Side-chain replacements in an antibody against a DUF3024 protein

The starting design is an antibody Fv that sits across helices, strands and loops of a DUF3024 domain-containing protein from Guyparkeria.

Target: MAWNELDRRRAERQVADFVESRRPPVALREQLDIGYRLDGREIELFEFRRSMRGHRIEEDFARLVYVMSRSVWKLYWKPSGARWRRYSPMPEAARLEALLQEIDEDPNACFFG

Starting design: VH: QVQLQESGPGLVKPSETLSLTCTVSGFSVSDENWHWVRQAPGKGLEWLGVIMKLGSILINTPFTSRLTISVDTSKNQFSLKLSSVTAADTAVYYCARFDVGEGYHWGQGTLVTVSS VL: EIVLTQSPDFQSVTPKEKVTITCRASQSVSSRVHWYQQKPDQSPKLLIKHRSTLESGIPSRFSGSGSGTDFTLTINSLEAEDAATYYCQQDYTYSWTFGQGTKLEIK

A model of the two together, with the target as the first chain:
């Protein structure tokens, strides 16, 4: 199936619902919160934190990329250090939902720590 | 082996501030997530708050107006202050480290009694 | 806030029996449930982490299972030393809450 605007909107709804289900309690969101960014066929999940000096910072923790030629989503994570790595336990799936479920369960403590 | 040791006064008067310190060995206090949990006599466990890696502090909602958590990296310690205490704040206070791969690793706990 | 409700609150048990304790979450916590044993005047002791992973040094008679909102701690062939209070705990959505506890006593 070709990637079109409807596919993008569906993907965005899925990730937005996922992020909403994982957000901290409302009262704590000024201290720590999570969000997503969608650009083209690429989704990044990130965390808002305040540094020890009180500055607001964003730290990405997951990246999902749709590869049109293979009709699959790929999943990356950031181990210690700053580089994106392929998520070896489940590096790709045909459905975005499958990767979001893996992130949600986090069986290898790679995303939520 | 990580060790966590709570210290502070065992008796605090009502309306005053309860103050405890957790001394950490085996890890840098800036490298892990450090929690305070308490247990009133005969009751269950109650999470109070955490200082996260990178310095963010989360306080459990019922305590946001009177509990603060702080860190002293030079002494490798983190601390709790609970203001305006009442008899309901009498409990064993635990400091603890949390990691999904390891769960909670607990200090020995210290009883704090709030009494006139 | 995510509330964890354990069942039962209390159970009197005979050695060698299979014991099952349940933990129900007020909303999905995926697999983010841990189990602790606490004996009188002691700190809690981790038994099971991340739904079903047995902590090092814990006897294999302990096991955990479940997903979403319903979780179970099982003790296969209870021993006298297992008399204690058991707590489930979740760390989903940047909150750390405990069940109310389940006290097991030996008959």
């Amino acid at each position: 199936m070709a990637w079109n605007e409807l596919d993008r909107r569906r993907a965005e709804r899925q990730v937005a619902d996922f992020v909403e289900s994982r957000r901290p309690p409302v009262a704590l969101r000024e201290q720590l919160d999570i969000g997503y960014r969608l650009d083209g066929r690429e989704i990044e999940l990130f965390e808002f934190r305040r540094s020890m000096r009180g500055h607001r910072i964003e730290e990405d923790f997951a990246r999902l990329v749709y590869v049109m030629s293979r009709s699959v989503w790929k999943l990356y994570w950031k181990p210690s250090g700053a580089r994106w790595r392929r998520y070896s336990p489940m590096p790709e799936a045909a459905r975005l939902e499958a990767l979001l479920q893996e992130i949600d369960e986090d069986p290898n403590a790679c995303f939520f720590g | 082996q990580v060790q966590l040791q709570e210290s502070g006064p065992g008796l605090v008067k009502p309306s005053e501030t309860l103050s405890l310190t957790c001394t950490v060995s085996g890890f840098s206090v800036s490298d892990e997530n450090w929690h305070w949990v308490r247990q009133a006599p005969g009751k269950g466990l109650e999470w109070l708050g955490v200082i996260m890696k990178l310095g963010s502090i989360l306080i459990n909602t019922p305590f946001t107006s009177r509990l603060t958590i702080s860190v002293d990296t030079s002494k490798n310690q983190f601390s709790l202050k609970l203001s305006s205490v009442t008899a309901a704040d009498t409990a064993v206070y635990y400091c603890a480290r949390f990691d999904v791969g390891e769960g909670y690793h607990w200090g020995q706990g210290t009883l704090v009694t709030v009494s006139s | 806030e995510i509330v964890l409700t354990q069942s039962p609150d209390f159970q009197s048990v005979t050695p060698k029996e299979k014991v099952t304790i349940t933990c129900r979450a007020s909303q999905s916590v995926s697999s983010r449930v841990h189990w602790y044993q606490q004996k009188p005047d002691q700190s809690p002791k981790l038994l099971i982490k991340h739904r079903s992973t047995l902590e090092s040094g814990i006897p294999s008679r302990f096991s955990g299972s479940g997903s979403g909102t319903d979780f179970t701690l099982t003790i296969n062939s209870l021993e006298a030393e297992d008399a204690a209070t058991y707590y489930c705990q979740q760390d989903y959505t940047y909150s750390w809450t405990f069940g109310q506890g389940t006290k097991l006593e030996i008959k």

Nothing here is measured; every structure and outcome is a computed prediction. Binder residues carry HC (heavy chain) or LC (light chain), numbered sequentially along each chain; unprefixed residues are the target's.

In CDR-L3, LC Y94 rests on P24, L32 and I34 and hydrogen-bonds to E47, while LC Y92 lies against R22 and hydrogen-bonds to D104. LC R32 forms a salt bridge with D106 but sits near the positive R22. HC L58 meets L28 and Q31, and HC V100 meets A109 and G113. This design is the baseline until a better variant replaces it.

1. Problem: In which direction does LC S31Y/Y94M push predicted binding? Solution: Sharply downward. No reliable pose emerges. Losing the ring and hydroxyl of LC Y94 is a plausible cause, since LC S31 only grazes E105, but neither replacement is isolated.

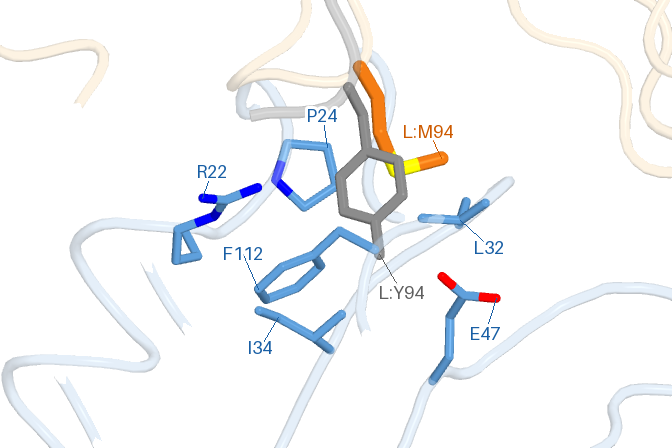
LC Y94M laid onto the baseline pose, with the old side chain gray, the new one orange, and target residues including P24, L32, I34 and E47 blue. Throughout, dashed lines are the polar contacts of just the one model drawn; the text goes by what most predictions agree on, which may be fewer bonds.

2. Problem: Should HC I57T with LC Y94W be considered a downgrade from the baseline? Solution: Yes, a predicted downgrade. HC position 57 skims Q31 either way. The tryptophan keeps L32 and I34 and reaches F112, but gives up P24 and the E47 hydrogen bond, while HC V100 loses its packing.

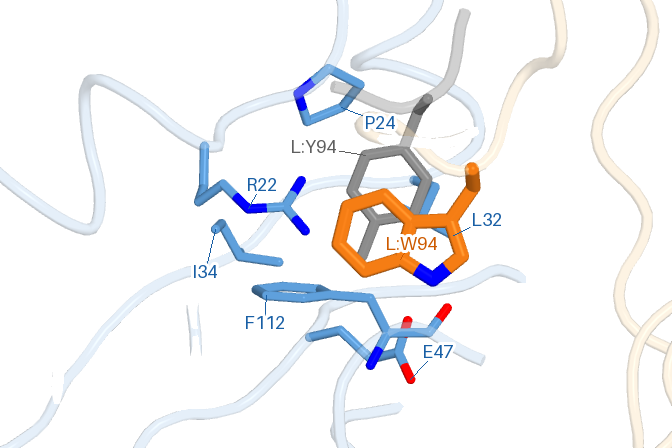
LC Y94W among target L32, I34, E47 and F112.

3. Problem: Does HC L54H leave affinity intact? Solution: Predicted affinity actually increases. Leucine hardly reaches R49 and E59, whereas histidine lies against R49 and hydrogen-bonds to it and E47. In this setting, a polar ring seems to suit these charged strand residues. LC S30 and LC S31 also gain hydrogen bonds to E105. This variant becomes the baseline.

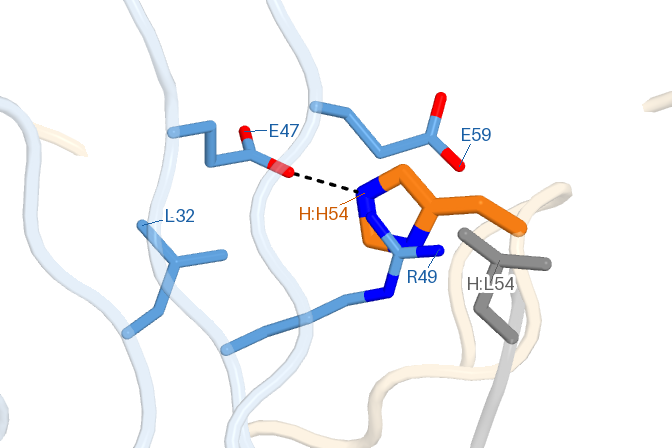
HC L54H beside target E47, R49 and E59.

4. Problem: Which way does HC L58F/V100D move modelled binding? Solution: Far downward. Phenylalanine meets L28 in place of L32, and aspartate keeps A109 but loses valine's contacts with F112 and G113. A charge may be costly against that largely nonpolar loop, though either replacement could be responsible.

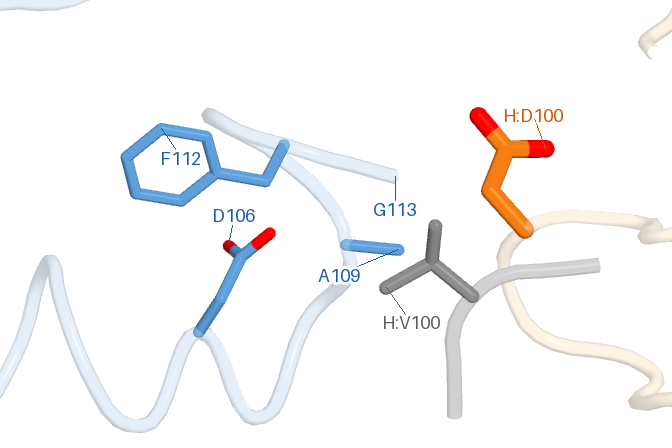
HC V100D near target A109, F112 and G113.

5. Problem: We would like to know whether LC R32Y/H50Y is a downgrade. Solution: Yes, a severe one in the prediction. It removes the positive charge near R22, along with the histidine that hydrogen-bonds to E105. Without a dependable pose, contacts cannot explain the drop.

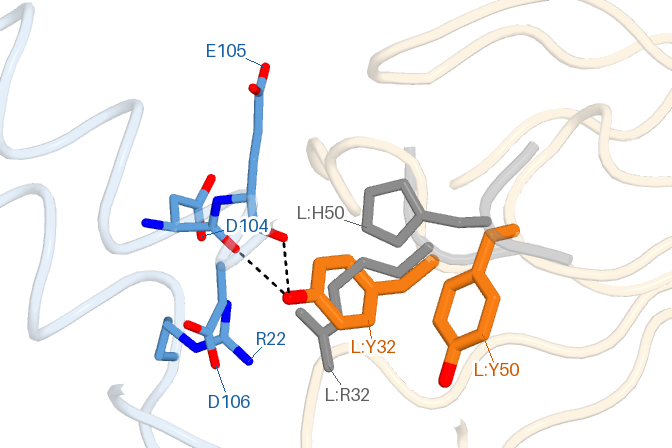
LC R32Y/H50Y with target R22, D104, E105 and D106.

6. Problem: Does affinity survive HC S56T with LC S31K? Solution: It is predicted to rise. Where serine only brushes the target, threonine settles against Q31 and L32 and hydrogen-bonds to the R50 backbone. The lysine turns a hydrogen bond with E105 into a salt bridge. Either gain may outweigh the hydrogen bonds lost elsewhere to E47 and E105, and both replacements are carried forward.

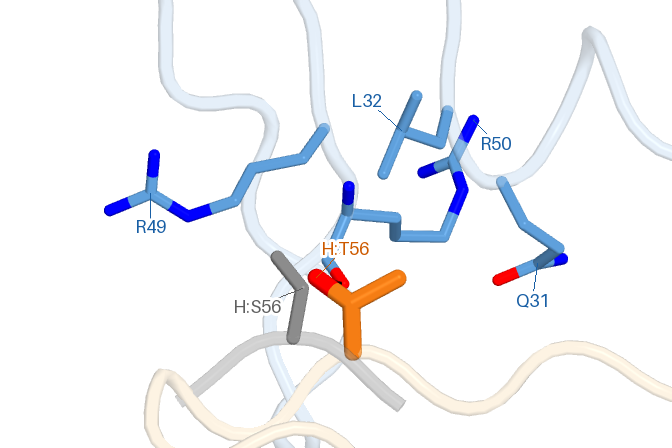
HC S56T among target Q31, L32, R49 and R50.

7. Problem: In which direction does LC Y94W alone push computed binding? Solution: Steeply downward. Tryptophan touches P24, L32 and F112, but loses I34 and the hydrogen bond to E47. A larger ring apparently cannot stand in for tyrosine's fit and hydroxyl.

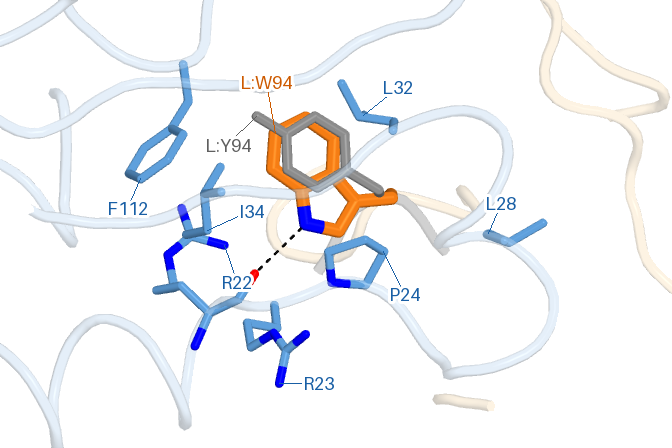
LC Y94W beside target P24, L32, I34 and F112.

8. Problem: Is HC I59V with LC R32Y a step down from the baseline? Solution: No, essentially a lateral move in the model. HC position 59 still scarcely meets L28. Tyrosine removes the like charge near R22 and hydrogen-bonds to the E105 backbone, but LC K31 loses its salt bridge. These effects may cancel, and the baseline stays.

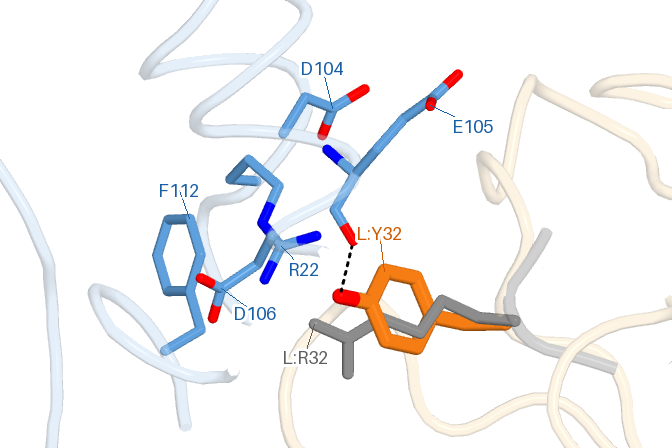
LC R32Y near target R22, E105 and D106.

9. Problem: Does HC T56V with LC S30G preserve affinity? Solution: No, expected affinity drops. Valine has threonine's shape but no hydroxyl; it loses the R50 backbone bond and trades Q31 and L32 for R49. Glycine surrenders only glancing contacts with D104 and E105, so the hydroxyl is the likelier explanation.

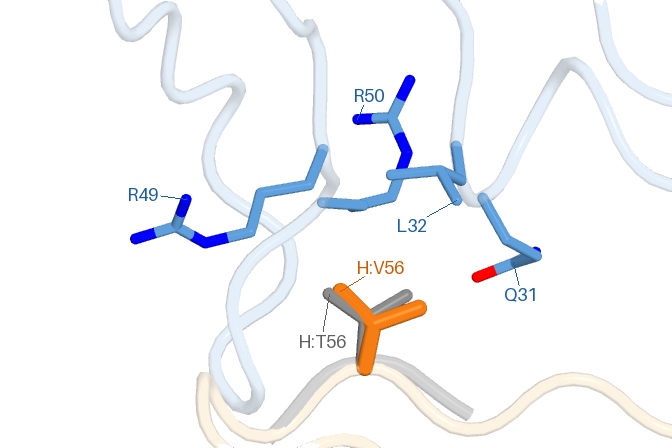
HC T56V with target Q31, L32, R49 and R50.

10. Problem: Where does HC V100M with LC S30D send predicted binding? Solution: Downward. Methionine meets G113 just as valine does. Aspartate brings a negative charge up to the acidic D104 and E105, so repulsion probably contributes.

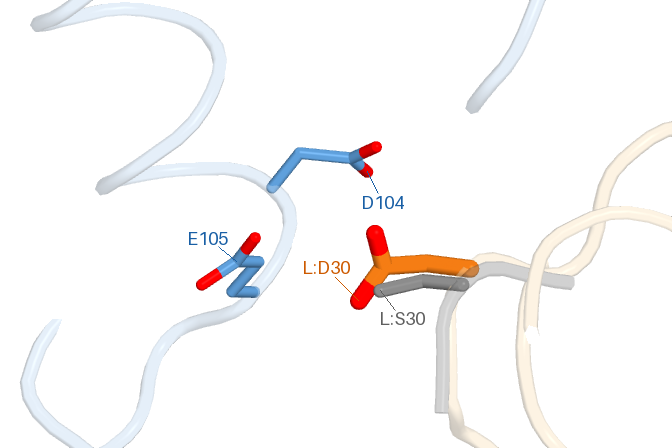
LC S30D beside target D104 and E105.

11. Problem: Should we count LC T93W/Y94F as a downgrade? Solution: Yes, a large computed one. Tryptophan gives up threonine's packing on R22 and merely skirts its neighbors. Phenylalanine keeps P24 and L32 but loses I34 and the E47 bond, consistent with a need for tyrosine there.

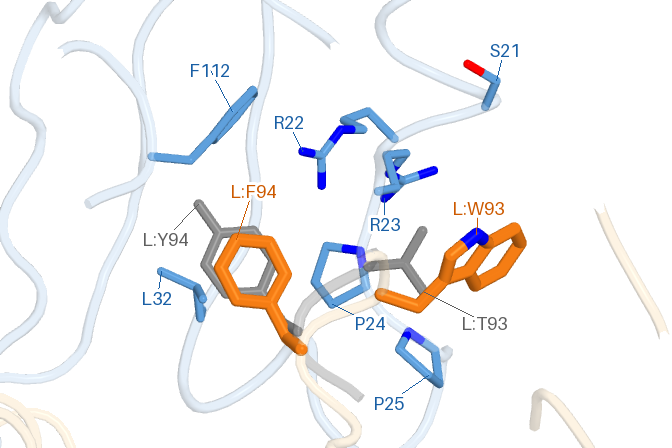
LC T93W/Y94F among target R22, P24, L32 and F112.

12. Problem: Does HC H54L with LC V33L leave affinity intact? Solution: Modelled affinity actually increases. The restored leucine loses histidine's R49 contacts, but now lies against target I57 and makes a backbone-to-backbone hydrogen bond with target M52. LC position 33 has no steady contact before or after, so any effect is presumably indirect. Given variant 3, the preference at HC position 54 seems to depend on its surroundings. Both replacements enter the baseline.

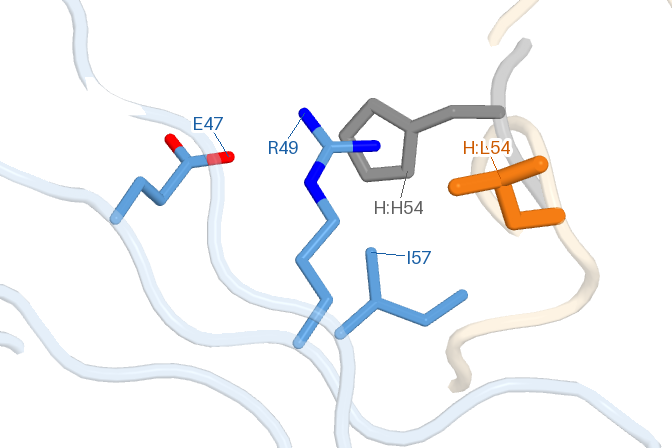
HC H54L near target E47, R49 and I57.

13. Problem: In which direction does HC D99N with LC Y92E push expected binding? Solution: Strongly downward. The model finds no trustworthy pose. HC D99 has no steady contact, whereas LC Y92 holds both R22 and D104. Swapping that ring for an acid beside D104 is the more likely cause.

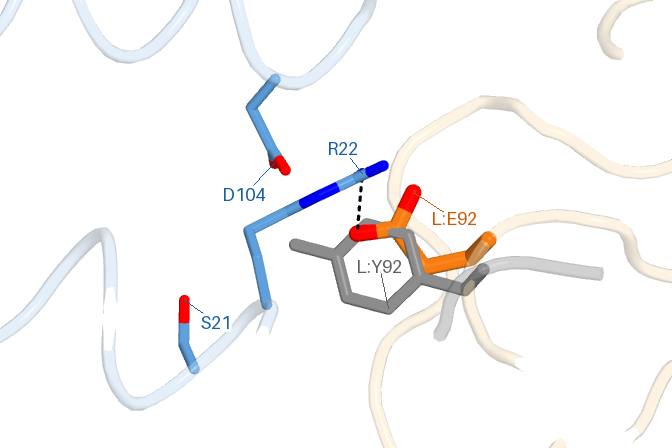
LC Y92E with target S21, R22 and D104.

14. Problem: Does LC S30M/T93S amount to a downgrade? Solution: Yes, according to the prediction. Methionine adds packing on D104 and E105, and serine hydrogen-bonds to the S21 backbone. However, threonine's R23 contact disappears, as does the backbone bond from LC Y92 to R22. The seating of CDR-L3 may matter more than the additions.

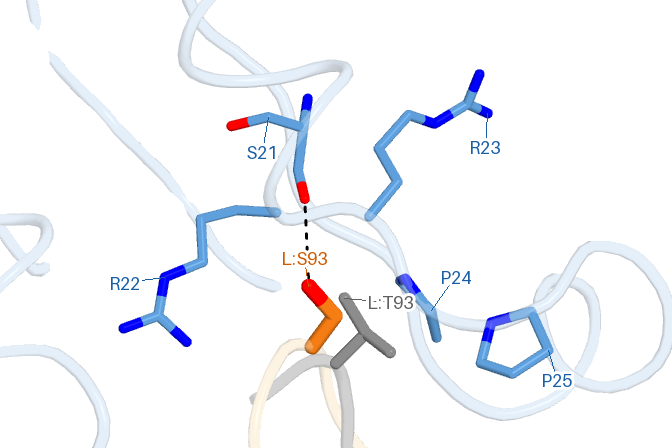
LC T93S beside target S21, R22 and R23.

15. Problem: Does affinity hold under HC V100S with LC S95P? Solution: No, computed affinity falls. Proline firms up a faint contact with P25, but the new serine only grazes G113, and HC M52 and HC L58 let go of L32 and L28, respectively. The lost nonpolar packing may outweigh the gain.

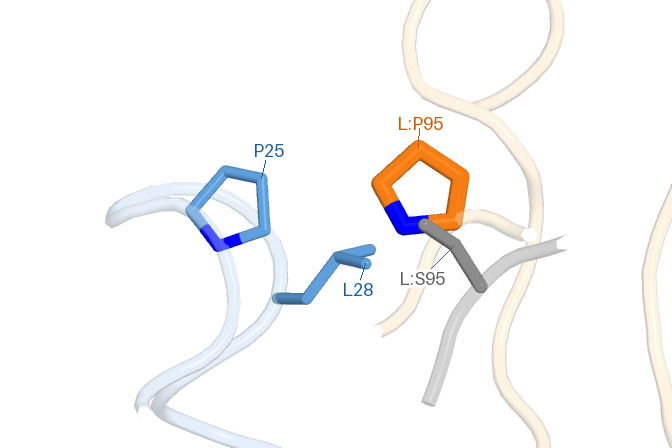
LC S95P near target P25 and L28.

16. Problem: Which way does HC L58K push predicted binding? Solution: Far downward. Leucine nestles against L28 and L32, while lysine yields no convincing pose. This lone replacement suggests that the hydrophobic patch tolerates a charge poorly.

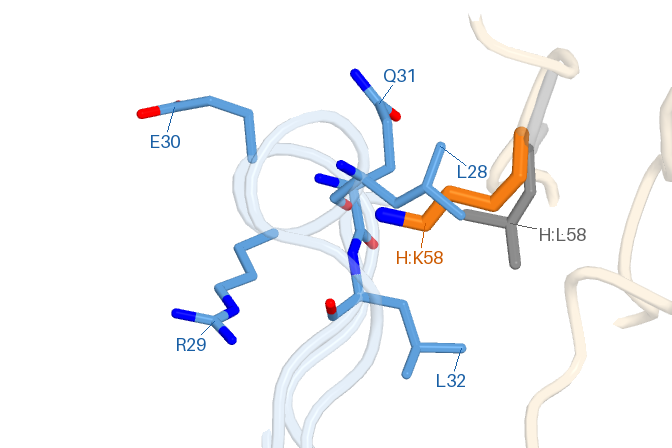
HC L58K laid onto the baseline pose, beside target L28, Q31 and L32.

17. Problem: Should HC E32S with LC S95V be considered a downgrade? Solution: No, a predicted upgrade. Valine rests on P25, which serine hardly reaches, and its nonpolar branch plausibly suits the proline ring. HC position 32 makes no steady contact in either form, though removing its charge could contribute. Both replacements are kept.

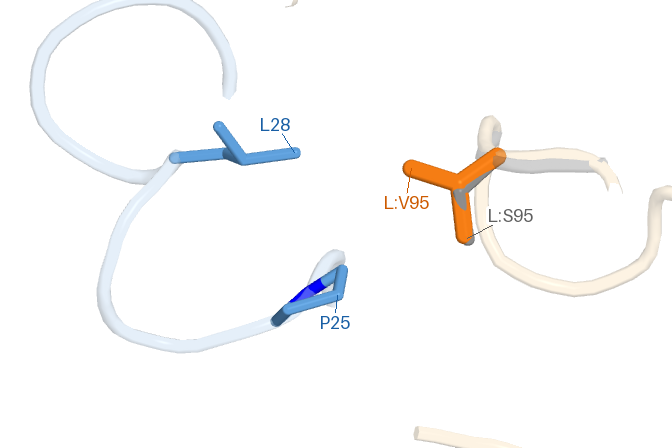
LC S95V with target P25 and L28.

Variant 17 is the best overall, with a confident pose and far better predicted binding than the start. It differs from the start by HC E32S/S56T and LC S31K/V33L/S95V.

Final design: VH: QVQLQESGPGLVKPSETLSLTCTVSGFSVSDSNWHWVRQAPGKGLEWLGVIMKLGTILINTPFTSRLTISVDTSKNQFSLKLSSVTAADTAVYYCARFDVGEGYHWGQGTLVTVSS VL: EIVLTQSPDFQSVTPKEKVTITCRASQSVSKRLHWYQQKPDQSPKLLIKHRSTLESGIPSRFSGSGSGTDFTLTINSLEAEDAATYYCQQDYTYVWTFGQGTKLEIK

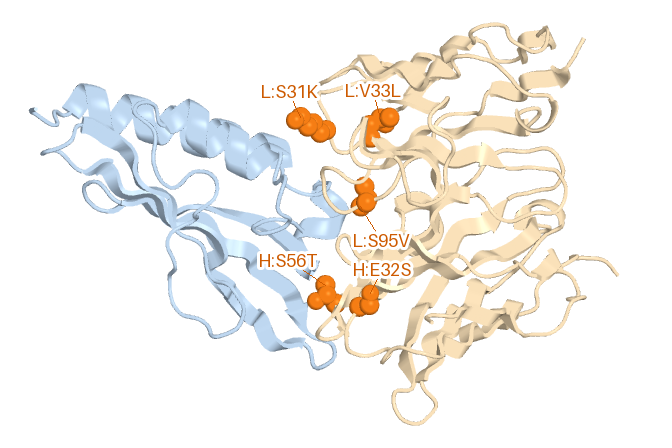
The whole final complex, with the target pale blue, the binder pale orange, and side chains that differ from the start as orange spheres.

What does this target want from a binder? The predictions favor two tyrosines that combine packing with hydrogen bonding: LC Y94 against P24, L32, I34 and E47, and LC Y92 against R22 and D104, with threonine between them. They favor aliphatic side chains on the nonpolar surfaces: HC L58 on L28 and L32, HC V100 on G113, and LC V95 on P25. They also favor the hydroxyl of HC T56 by the R50 backbone and the positive charge of LC K31 by E105. HC position 54 can take histidine or leucine, depending on context.

The clearest things to avoid are tryptophan at LC position 94 and lysine at HC position 58, each tested alone. With less certainty, the paired replacements argue against acids near D104 and E105, and against trading HC V100 for a polar or longer side chain.